The surface this antibody Fv covered was a patch of strands and loops on a bacterial tRNA-binding domain-containing protein, rich in lysine and arginine, with isoleucines among them.

Target sequence: MTDTTNTNTIEWDDFLRVEMRVGTIISAEINKKAKKPAYVMEVSLGELGTKRSSAQITVNYTPEELIGRRVLCVCNFPIKRIAGIKSEVLITGAADENGAIVLAEFNLPVPDGARLA

Starting Fv: VH: QVQLVQSGAEVKKPGSSVKVSCKASGGTSTTAAFSWVRQAPGQGLEYLGEVYLDDGDPNYNKKFKGRVTITADKSTSTAYMELSSLRSEDTAVYYCARIDFFMDDDGYAIAYWGQGTMVTVSS VL: DVVMTQSPLSLPVTLGQPASISCRSSQSLLLHNGDTYLNWFQQRPGQSPRRLIYKASNRDSGVPDRFSGSGSGTDFTLKISRVEAEDVGVYYCMQSLIIPDTFGQGTKLEIK

Modelled complex:
Amino acid sequence: MTDTTNTNTIEWDDFLRVEMRVGTIISAEINKKAKKPAYVMEVSLGELGTKRSSAQITVNYTPEELIGRRVLCVCNFPIKRIAGIKSEVLITGAADENGAIVLAEFNLPVPDGARLA
Amino acid sequence: QVQLVQSGAEVKKPGSSVKVSCKASGGTSTTAAFSWVRQAPGQGLEYLGEVYLDDGDPNYNKKFKGRVTITADKSTSTAYMELSSLRSEDTAVYYCARIDFFMDDDGYAIAYWGQGTMVTVSS
Amino acid sequence: DVVMTQSPLSLPVTLGQPASISCRSSQSLLLHNGDTYLNWFQQRPGQSPRRLIYKASNRDSGVPDRFSGSGSGTDFTLKISRVEAEDVGVYYCMQSLIIPDTFGQGTKLEIK
Repeated sequence: MTDTTNTNTIEWDDFLRVEMRVGTIISAEINKKAKKPAYVMEVSLGELGTKRSSAQITVNYTPEELIGRRVLCVCNFPIKRIAGIKSEVLITGAADENGAIVLAEFNLPVPDGARLA
Repeated sequence: QVQLVQSGAEVKKPGSSVKVSCKASGGTSTTAAFSWVRQAPGQGLEYLGEVYLDDGDPNYNKKFKGRVTITADKSTSTAYMELSSLRSEDTAVYYCARIDFFMDDDGYAIAYWGQGTMVTVSS
Repeated sequence: DVVMTQSPLSLPVTLGQPASISCRSSQSLLLHNGDTYLNWFQQRPGQSPRRLIYKASNRDSGVPDRFSGSGSGTDFTLKISRVEAEDVGVYYCMQSLIIPDTFGQGTKLEIK
């Protein structure tokens, strides 16, 4: 294991450079253009408007279960074309023990568009 | 077999506009995106933008923001690219194409290119 | 924008010999789903481009076995195992992950 003291630390401005915000999933449906199972979702980011995302999260979630979830989004990646859709934000999550994605969420009310702190 | 047939060559004066059409025939999927790519004489390829045929949703290369408009007519399976405020450096062959990943509902995409439309801008 | 860099830009090859073309992207073209959004095109003299390879390593329909693609992340290679006269033309790599799509400068393949 490599000793990484001081060589891997970040400053507050580094943290802020990743634009992470709260969003609420307001629609979710199967991405029919994708060969691997994925959803196309619309995410409300408050004053930033509604943004699209495609994610392979079909193992742990149904579309109905996704509606209303408050999720953590990265908002300043370049816009990507993923399986036939324009993907404007990354909905974040982590792999469970089986490799399926579990979403990062907020368990109490937070306004859409709030910056992560 | 899918064919992309483009409108004919154009000679234009600086400051004017050009509109190129691209008609798909032979079973083109309505979920496809049509992309526009140009090639100046003796030079490489440059992406202008795209449009999804099913809903007319465009994406543009920001380099051409404000000068390029890309539209689609789903009923005729035709895409259009309009470039305004033409300059001599816009002289190029303009291709429409079906691009990668949007055209593959069953495993892989077959990319088809139109025959190209020569646009010459000269005074 | 993603910068695509091809090497070499000019490639004279003896008929029947192998050829190799490199392409490097300024950003990773690997998506977390395992797909890699790099494509190879061939443009024969006087013709429209033709796709040879999609998703880094998949040959398009009707493309001969002598063409193969490899690579992941940022470094990609197109190989022709035995060059034939019909292979003369310009070869382009293209990324299609990040808007706008961007092409390499092209590699002109000639028989010497």

Every effect on binding described here was computed, as was every structure, and none was measured. Numbering is sequential along each chain, and residues not marked heavy-chain or light-chain are the target's.

Design 1 changed heavy-chain glutamate 50, which formed a salt bridge with Arg81, to tryptophan, and light-chain leucine 31, which lay against Ile82, to methionine. Carrying both, the Fv was predicted to attach far less firmly, and the starting Fv remained the parent sequence. No reliable binding pose emerged. Replacing an arginine's charge partner with a bulky ring was a plausible cause, though neither mutation was tested alone.

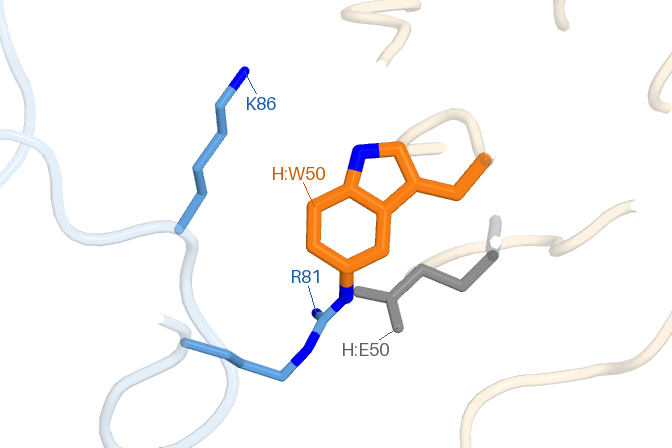
Heavy-chain glutamate 50 to tryptophan near Arg81 and Lys86, with the old side chain gray, the new one orange and target residues blue. Throughout, dashed lines are the polar contacts of just the one model drawn; the discussion ignores those that don't recur across predictions.

Design 2 took light-chain asparagine 33 to histidine, isoleucine 98 to valine and isoleucine 99 to tryptophan. The first had made a backbone hydrogen bond to Lys36, the second had touched Pro78, and the third had paired backbones with Ile79 while resting on Arg81. In the prediction, this variant seemed to bind much less strongly, and it was dropped. Its placement was uncertain, but tryptophan may have been too large where the backbones met.

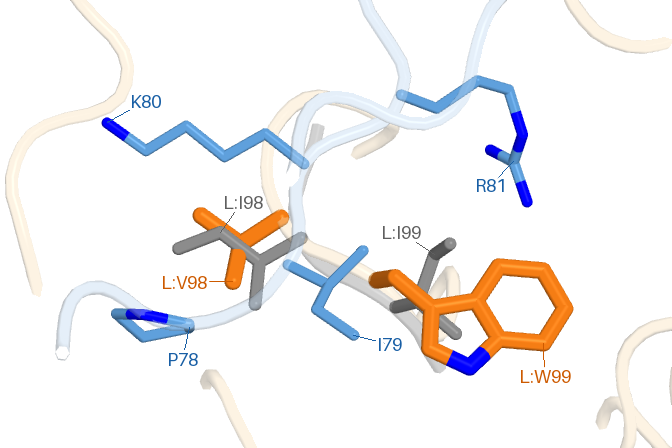
Light-chain isoleucine 99 to tryptophan and isoleucine 98 to valine, overlaid on the parent pose beside Pro78 to Arg81.

Design 3 changed heavy-chain glycine 107, which had no lasting contact, to serine, and light-chain leucine 31, on Ile82, to tyrosine. Modelled engagement stayed about level, so the parent sequence was retained. The tyrosine reached Lys80 as well as Ile82, and heavy-chain Tyr108 gained a hydrogen bond to the Lys33 backbone, but these extra contacts brought no evident benefit.

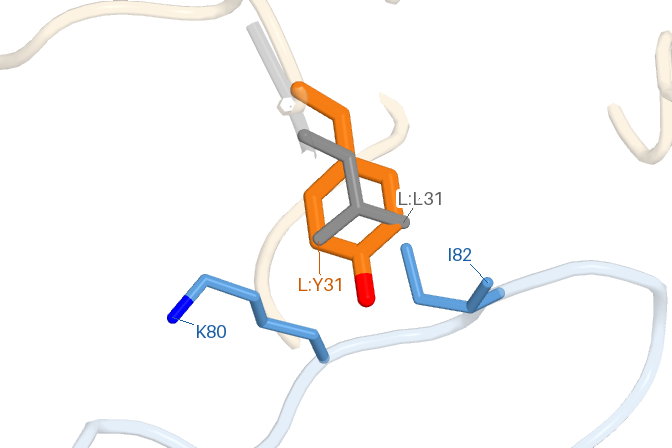
Light-chain leucine 31 to tyrosine, with Lys80 and Ile82.

Design 4 combined heavy-chain phenylalanine 101 to tyrosine and methionine 103 to aspartate with light-chain asparagine 33 to aspartate. Only the asparagine had held a steady contact, its backbone bond to Lys36. Predicted affinity improved, and this became the parent sequence. The Lys36 bond survived, heavy-chain Tyr101 settled against Gly84, and heavy-chain Asp103 grazed Lys35. Added negative charge probably suited these lysine-rich loops, although the new packing could also have contributed.

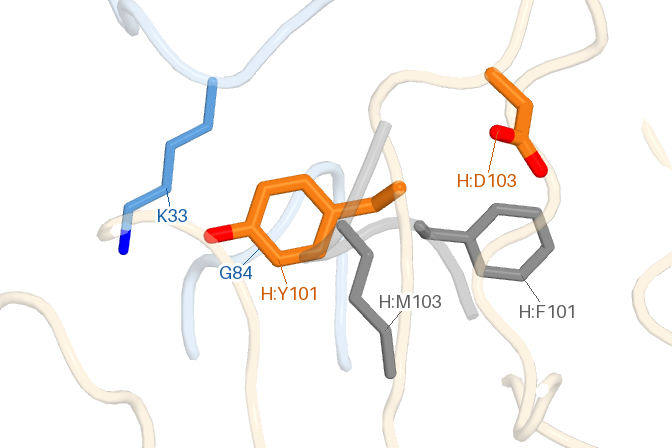
Heavy-chain phenylalanine 101 to tyrosine and methionine 103 to aspartate, with Lys33 and Gly84.

Design 5 changed heavy-chain tyrosine 108, which touched Ala83, to tryptophan. It also took light-chain serine 96, backbone-bonded to Arg81, and light-chain isoleucine 99, alongside Ile79 and Arg81, both to valine. With these mutations the Fv was expected to attach far less firmly, and none was kept. The complex could not be modelled with confidence, so crowding by the larger ring or poorer packing around Arg81 remained guesses.

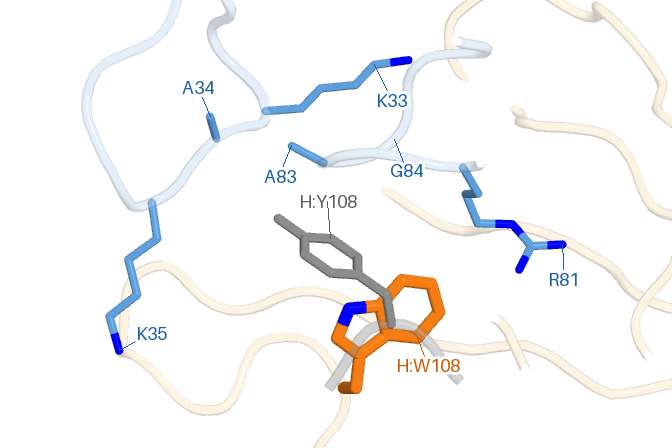
Heavy-chain tyrosine 108 to tryptophan, overlaid on the parent pose near Lys33, Lys35, Arg81 and Ala83.

Design 6 paired light-chain leucine 29 to valine, at a position without stable contact, with light-chain leucine 31 to tyrosine, over Ile82. The variant appeared to bind more strongly in the calculation and became the parent sequence. The tyrosine again spanned Lys80 and Ile82, the valine stayed off the target, and heavy-chain Thr31 now met Lys33. A broad ring can cover both an isoleucine and a lysine's hydrocarbon stem. Since design 3 had gained nothing with the same tyrosine, any benefit probably depended on the accompanying mutations.

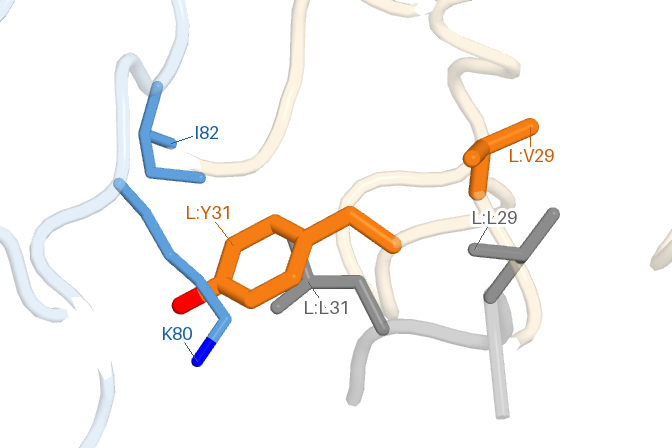
Light-chain leucine 31 to tyrosine and leucine 29 to valine, with Lys80 and Ile82.

Design 7 took heavy-chain aspartate 54, by then without steady contact, to serine, and heavy-chain asparagine 59, just brushing Lys86, to phenylalanine. Light-chain tyrosine 31, on Lys80 and Ile82, went to threonine. Predicted engagement faded, and the parent sequence stood. The phenylalanine packed against Ile79 and Lys86, but the threonine held neither of the tyrosine's partners, a loss that may have outweighed the gain.

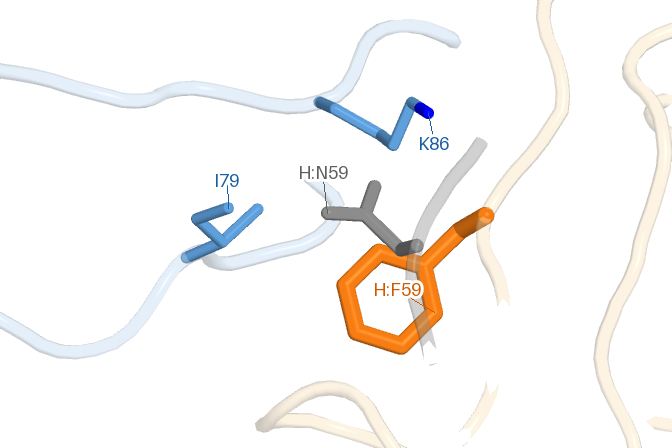
Heavy-chain asparagine 59 to phenylalanine, with Ile79 and Lys86.

Design 8 changed heavy-chain threonine 31, which touched and hydrogen-bonded Lys33, to isoleucine. It also took light-chain tyrosine 31, over Lys80 and Ile82, to leucine, and the noncontacting light-chain threonine 36 to asparagine. Computed affinity declined, and the design was set aside. The pose shifted, the isoleucine let go of Lys33, and the leucine kept only Ile82, while light-chain Ile98 also lost Lys80. A looser hold on both lysines was the likely cost.

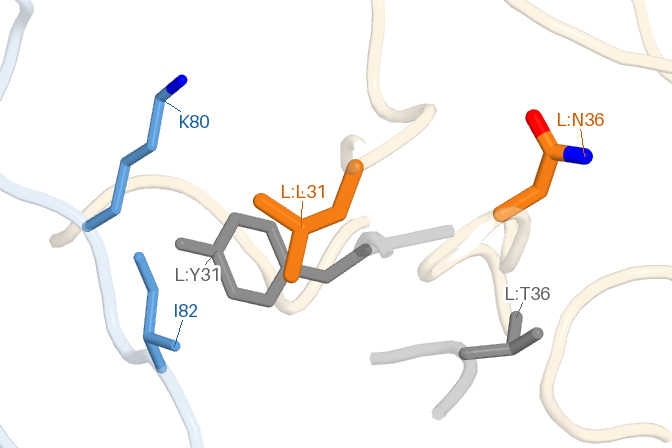
Light-chain tyrosine 31 to leucine and threonine 36 to asparagine, with Lys80 and Ile82.

Design 9 changed heavy-chain glutamate 50, Arg81's charge partner, to glutamine. Light-chain tyrosine 37, which skimmed Arg81, Ile82 and Ala83, went to isoleucine, as did light-chain leucine 97, which touched Lys80 and paired backbones with Arg81. So altered, the Fv was predicted to hold on far less firmly and was discarded. There was no dependable pose to inspect. As in design 1, a lost salt bridge to Arg81 was a suspect, but the light-chain mutations also bordered that arginine.

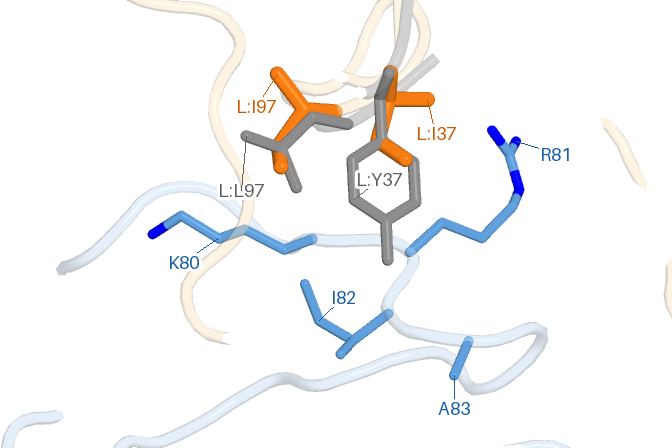
Light-chain leucine 97 and tyrosine 37, each to isoleucine, overlaid on the parent pose beside Lys80 to Ala83.

Design 10 returned heavy-chain tyrosine 101 to phenylalanine, heavy-chain aspartate 103 to methionine and light-chain tyrosine 31 to leucine. Respectively, these had lightly touched Lys33, Ala83 and Gly84, rested on Lys33, and covered Lys80 and Ile82. The modelled variant seemed to bind less strongly and was not kept. The phenylalanine packed against Arg81 and Gly84, and contacts appeared elsewhere, but the methionine left Lys33 and both light-chain Leu31 and Ile98 missed Lys80. Losing the charge and that packing apparently mattered more.

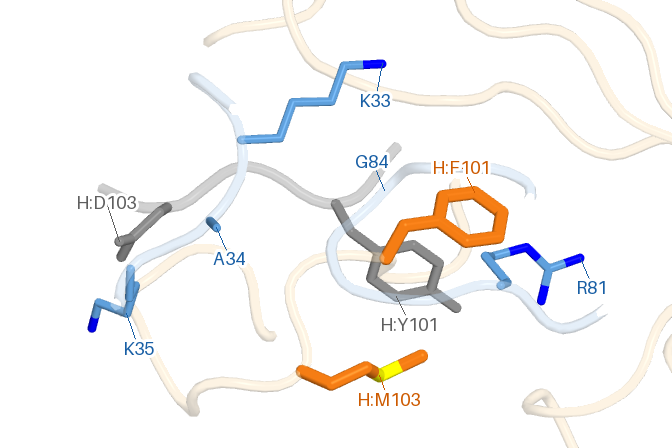
Heavy-chain tyrosine 101 to phenylalanine and aspartate 103 to methionine, with Lys33, Lys35, Arg81 and Gly84.

Design 11 changed heavy-chain alanine 109 to glutamate and light-chain histidine 32 to aspartate, neither previously in steady contact. Engagement was predicted to intensify, making this the parent sequence. Light-chain Asp32 made a backbone hydrogen bond to Gln56. The glutamate found no partner, yet nearby heavy-chain Tyr101 packed against Ala83, heavy-chain Asp103 formed a salt bridge with Lys33, and heavy-chain Asp104 paired backbones with Lys32. Better charge matching and a resettled loop were both plausible explanations.

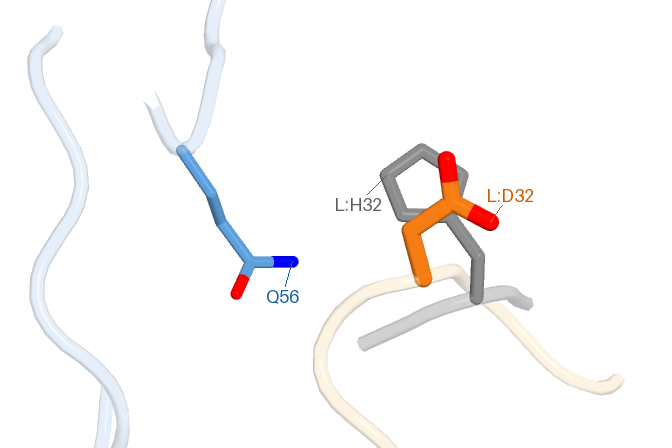
Light-chain histidine 32 to aspartate, with Gln56.

Design 12 took heavy-chain alanine 33 to methionine and glutamate 109 to tyrosine, both at noncontacting positions. Light-chain tyrosine 31, now bonded to the Ser54 backbone besides covering Lys80 and Ile82, went to leucine. Expected affinity fell, leaving the parent sequence unchanged. The methionine reached Arg81, but the leucine retained only Ile82, and heavy-chain Asp104 lost its bond to Lys32. Those losses, or removal of the acid, could have been responsible.

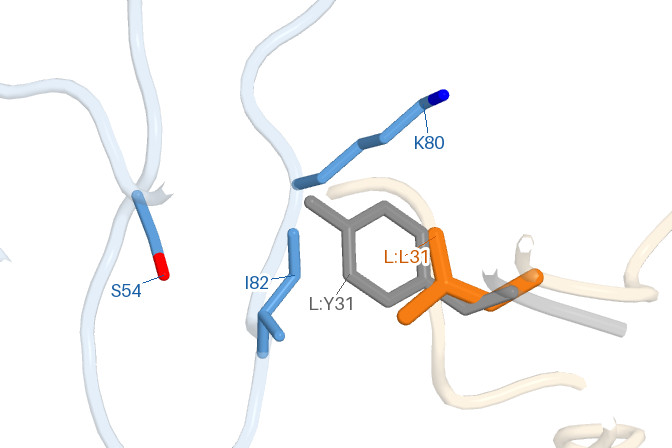
Light-chain tyrosine 31 to leucine, with Ser54, Lys80 and Ile82.

Design 13 changed heavy-chain asparagine 59, then hydrogen-bonded to Lys86, to tyrosine, and the noncontacting heavy-chain isoleucine 110 to glutamate. Light-chain serine 96, backbone-bonded to Arg81, went to aspartate. Carrying these, the Fv was predicted to attach more firmly and became the parent sequence. The new tyrosine lay against Ile79, the aspartate kept the backbone bond, and the glutamate had no stable partner. Heavy-chain Tyr52 and light-chain Ile99 gained packing on Lys86, the latter also on Arg81, although the Ser54 bond disappeared. Aromatic packing and extra negative charge may both have helped.

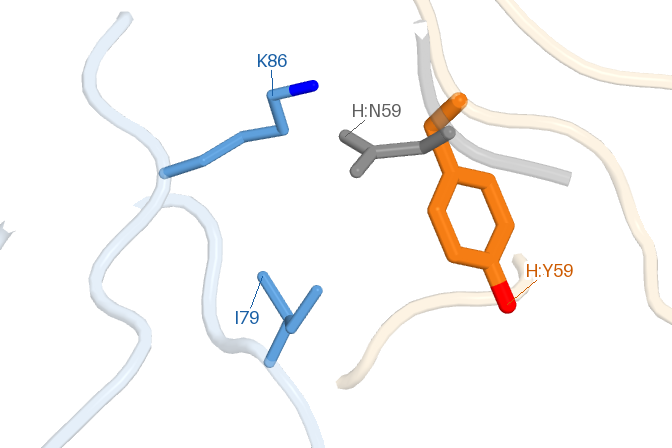
Heavy-chain asparagine 59 to tyrosine, with Ile79 and Lys86.

Design 14 took light-chain isoleucine 98, on Pro78 and Lys80, to leucine, and light-chain isoleucine 99 to glutamate. The latter had paired backbones with Ile79 and nestled against Ile79, Arg81 and Lys86. By prediction, the variant bound far less strongly, and it was rejected. It gave no trustworthy pose. Despite its basic neighbours, light-chain position 99 probably needed a closely fitting hydrophobic side chain, consistent with the declines involving tryptophan and valine, though each came with other mutations.

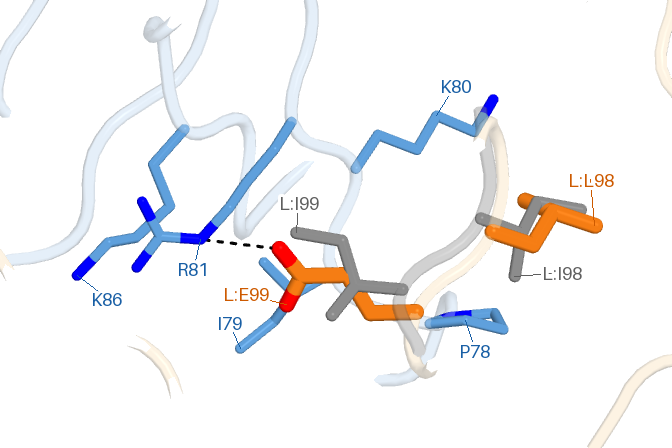
Light-chain isoleucine 99 to glutamate and isoleucine 98 to leucine, with Pro78 to Arg81 and Lys86.

The best overall was design 13, with a confidently modelled interface and far stronger predicted binding than the start: VH: QVQLVQSGAEVKKPGSSVKVSCKASGGTSTTAAFSWVRQAPGQGLEYLGEVYLDDGDPYYNKKFKGRVTITADKSTSTAYMELSSLRSEDTAVYYCARIDYFDDDDGYEEAYWGQGTMVTVSS VL: DVVMTQSPLSLPVTLGQPASISCRSSQSVLYDDGDTYLNWFQQRPGQSPRRLIYKASNRDSGVPDRFSGSGSGTDFTLKISRVEAEDVGVYYCMQDLIIPDTFGQGTKLEIK

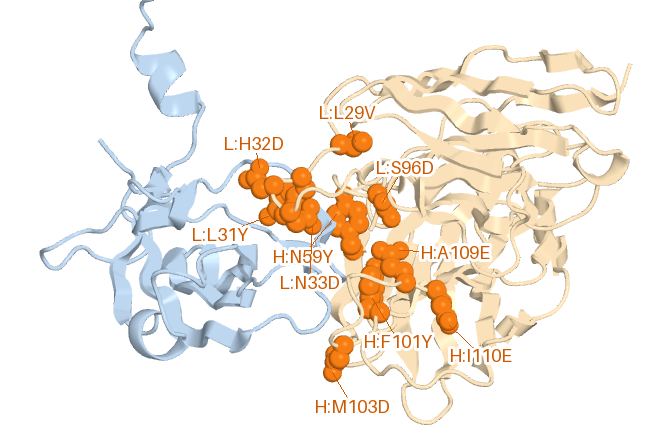
The whole final complex, with the target pale blue, the Fv pale orange and side chains that differ from the start as orange spheres.

The predictions favored a preserved core around Arg81: acids at heavy-chain 50 and light-chain 101 for salt bridges, and light-chain Leu97, Ile98 and Ile99 for packing and backbone pairing along Pro78 to Arg81. Around that core they favored tyrosines, at light-chain 31 over Lys80 and Ile82, heavy-chain 59 on Ile79, and heavy-chain 52 and 101 by Gly84.

They also favored an acidic rim. In the best model, heavy-chain Asp103 met Lys33, heavy-chain Asp55 and Asp57 met Arg52, and light-chain Asp35 met Lys35, while other added acids may have helped without forming salt bridges. Because mutations always came in groups, individual roles remained inferences. The combinations to avoid were those that removed heavy-chain Glu50, shrank light-chain Tyr31, or changed the size or charge of light-chain Ile99.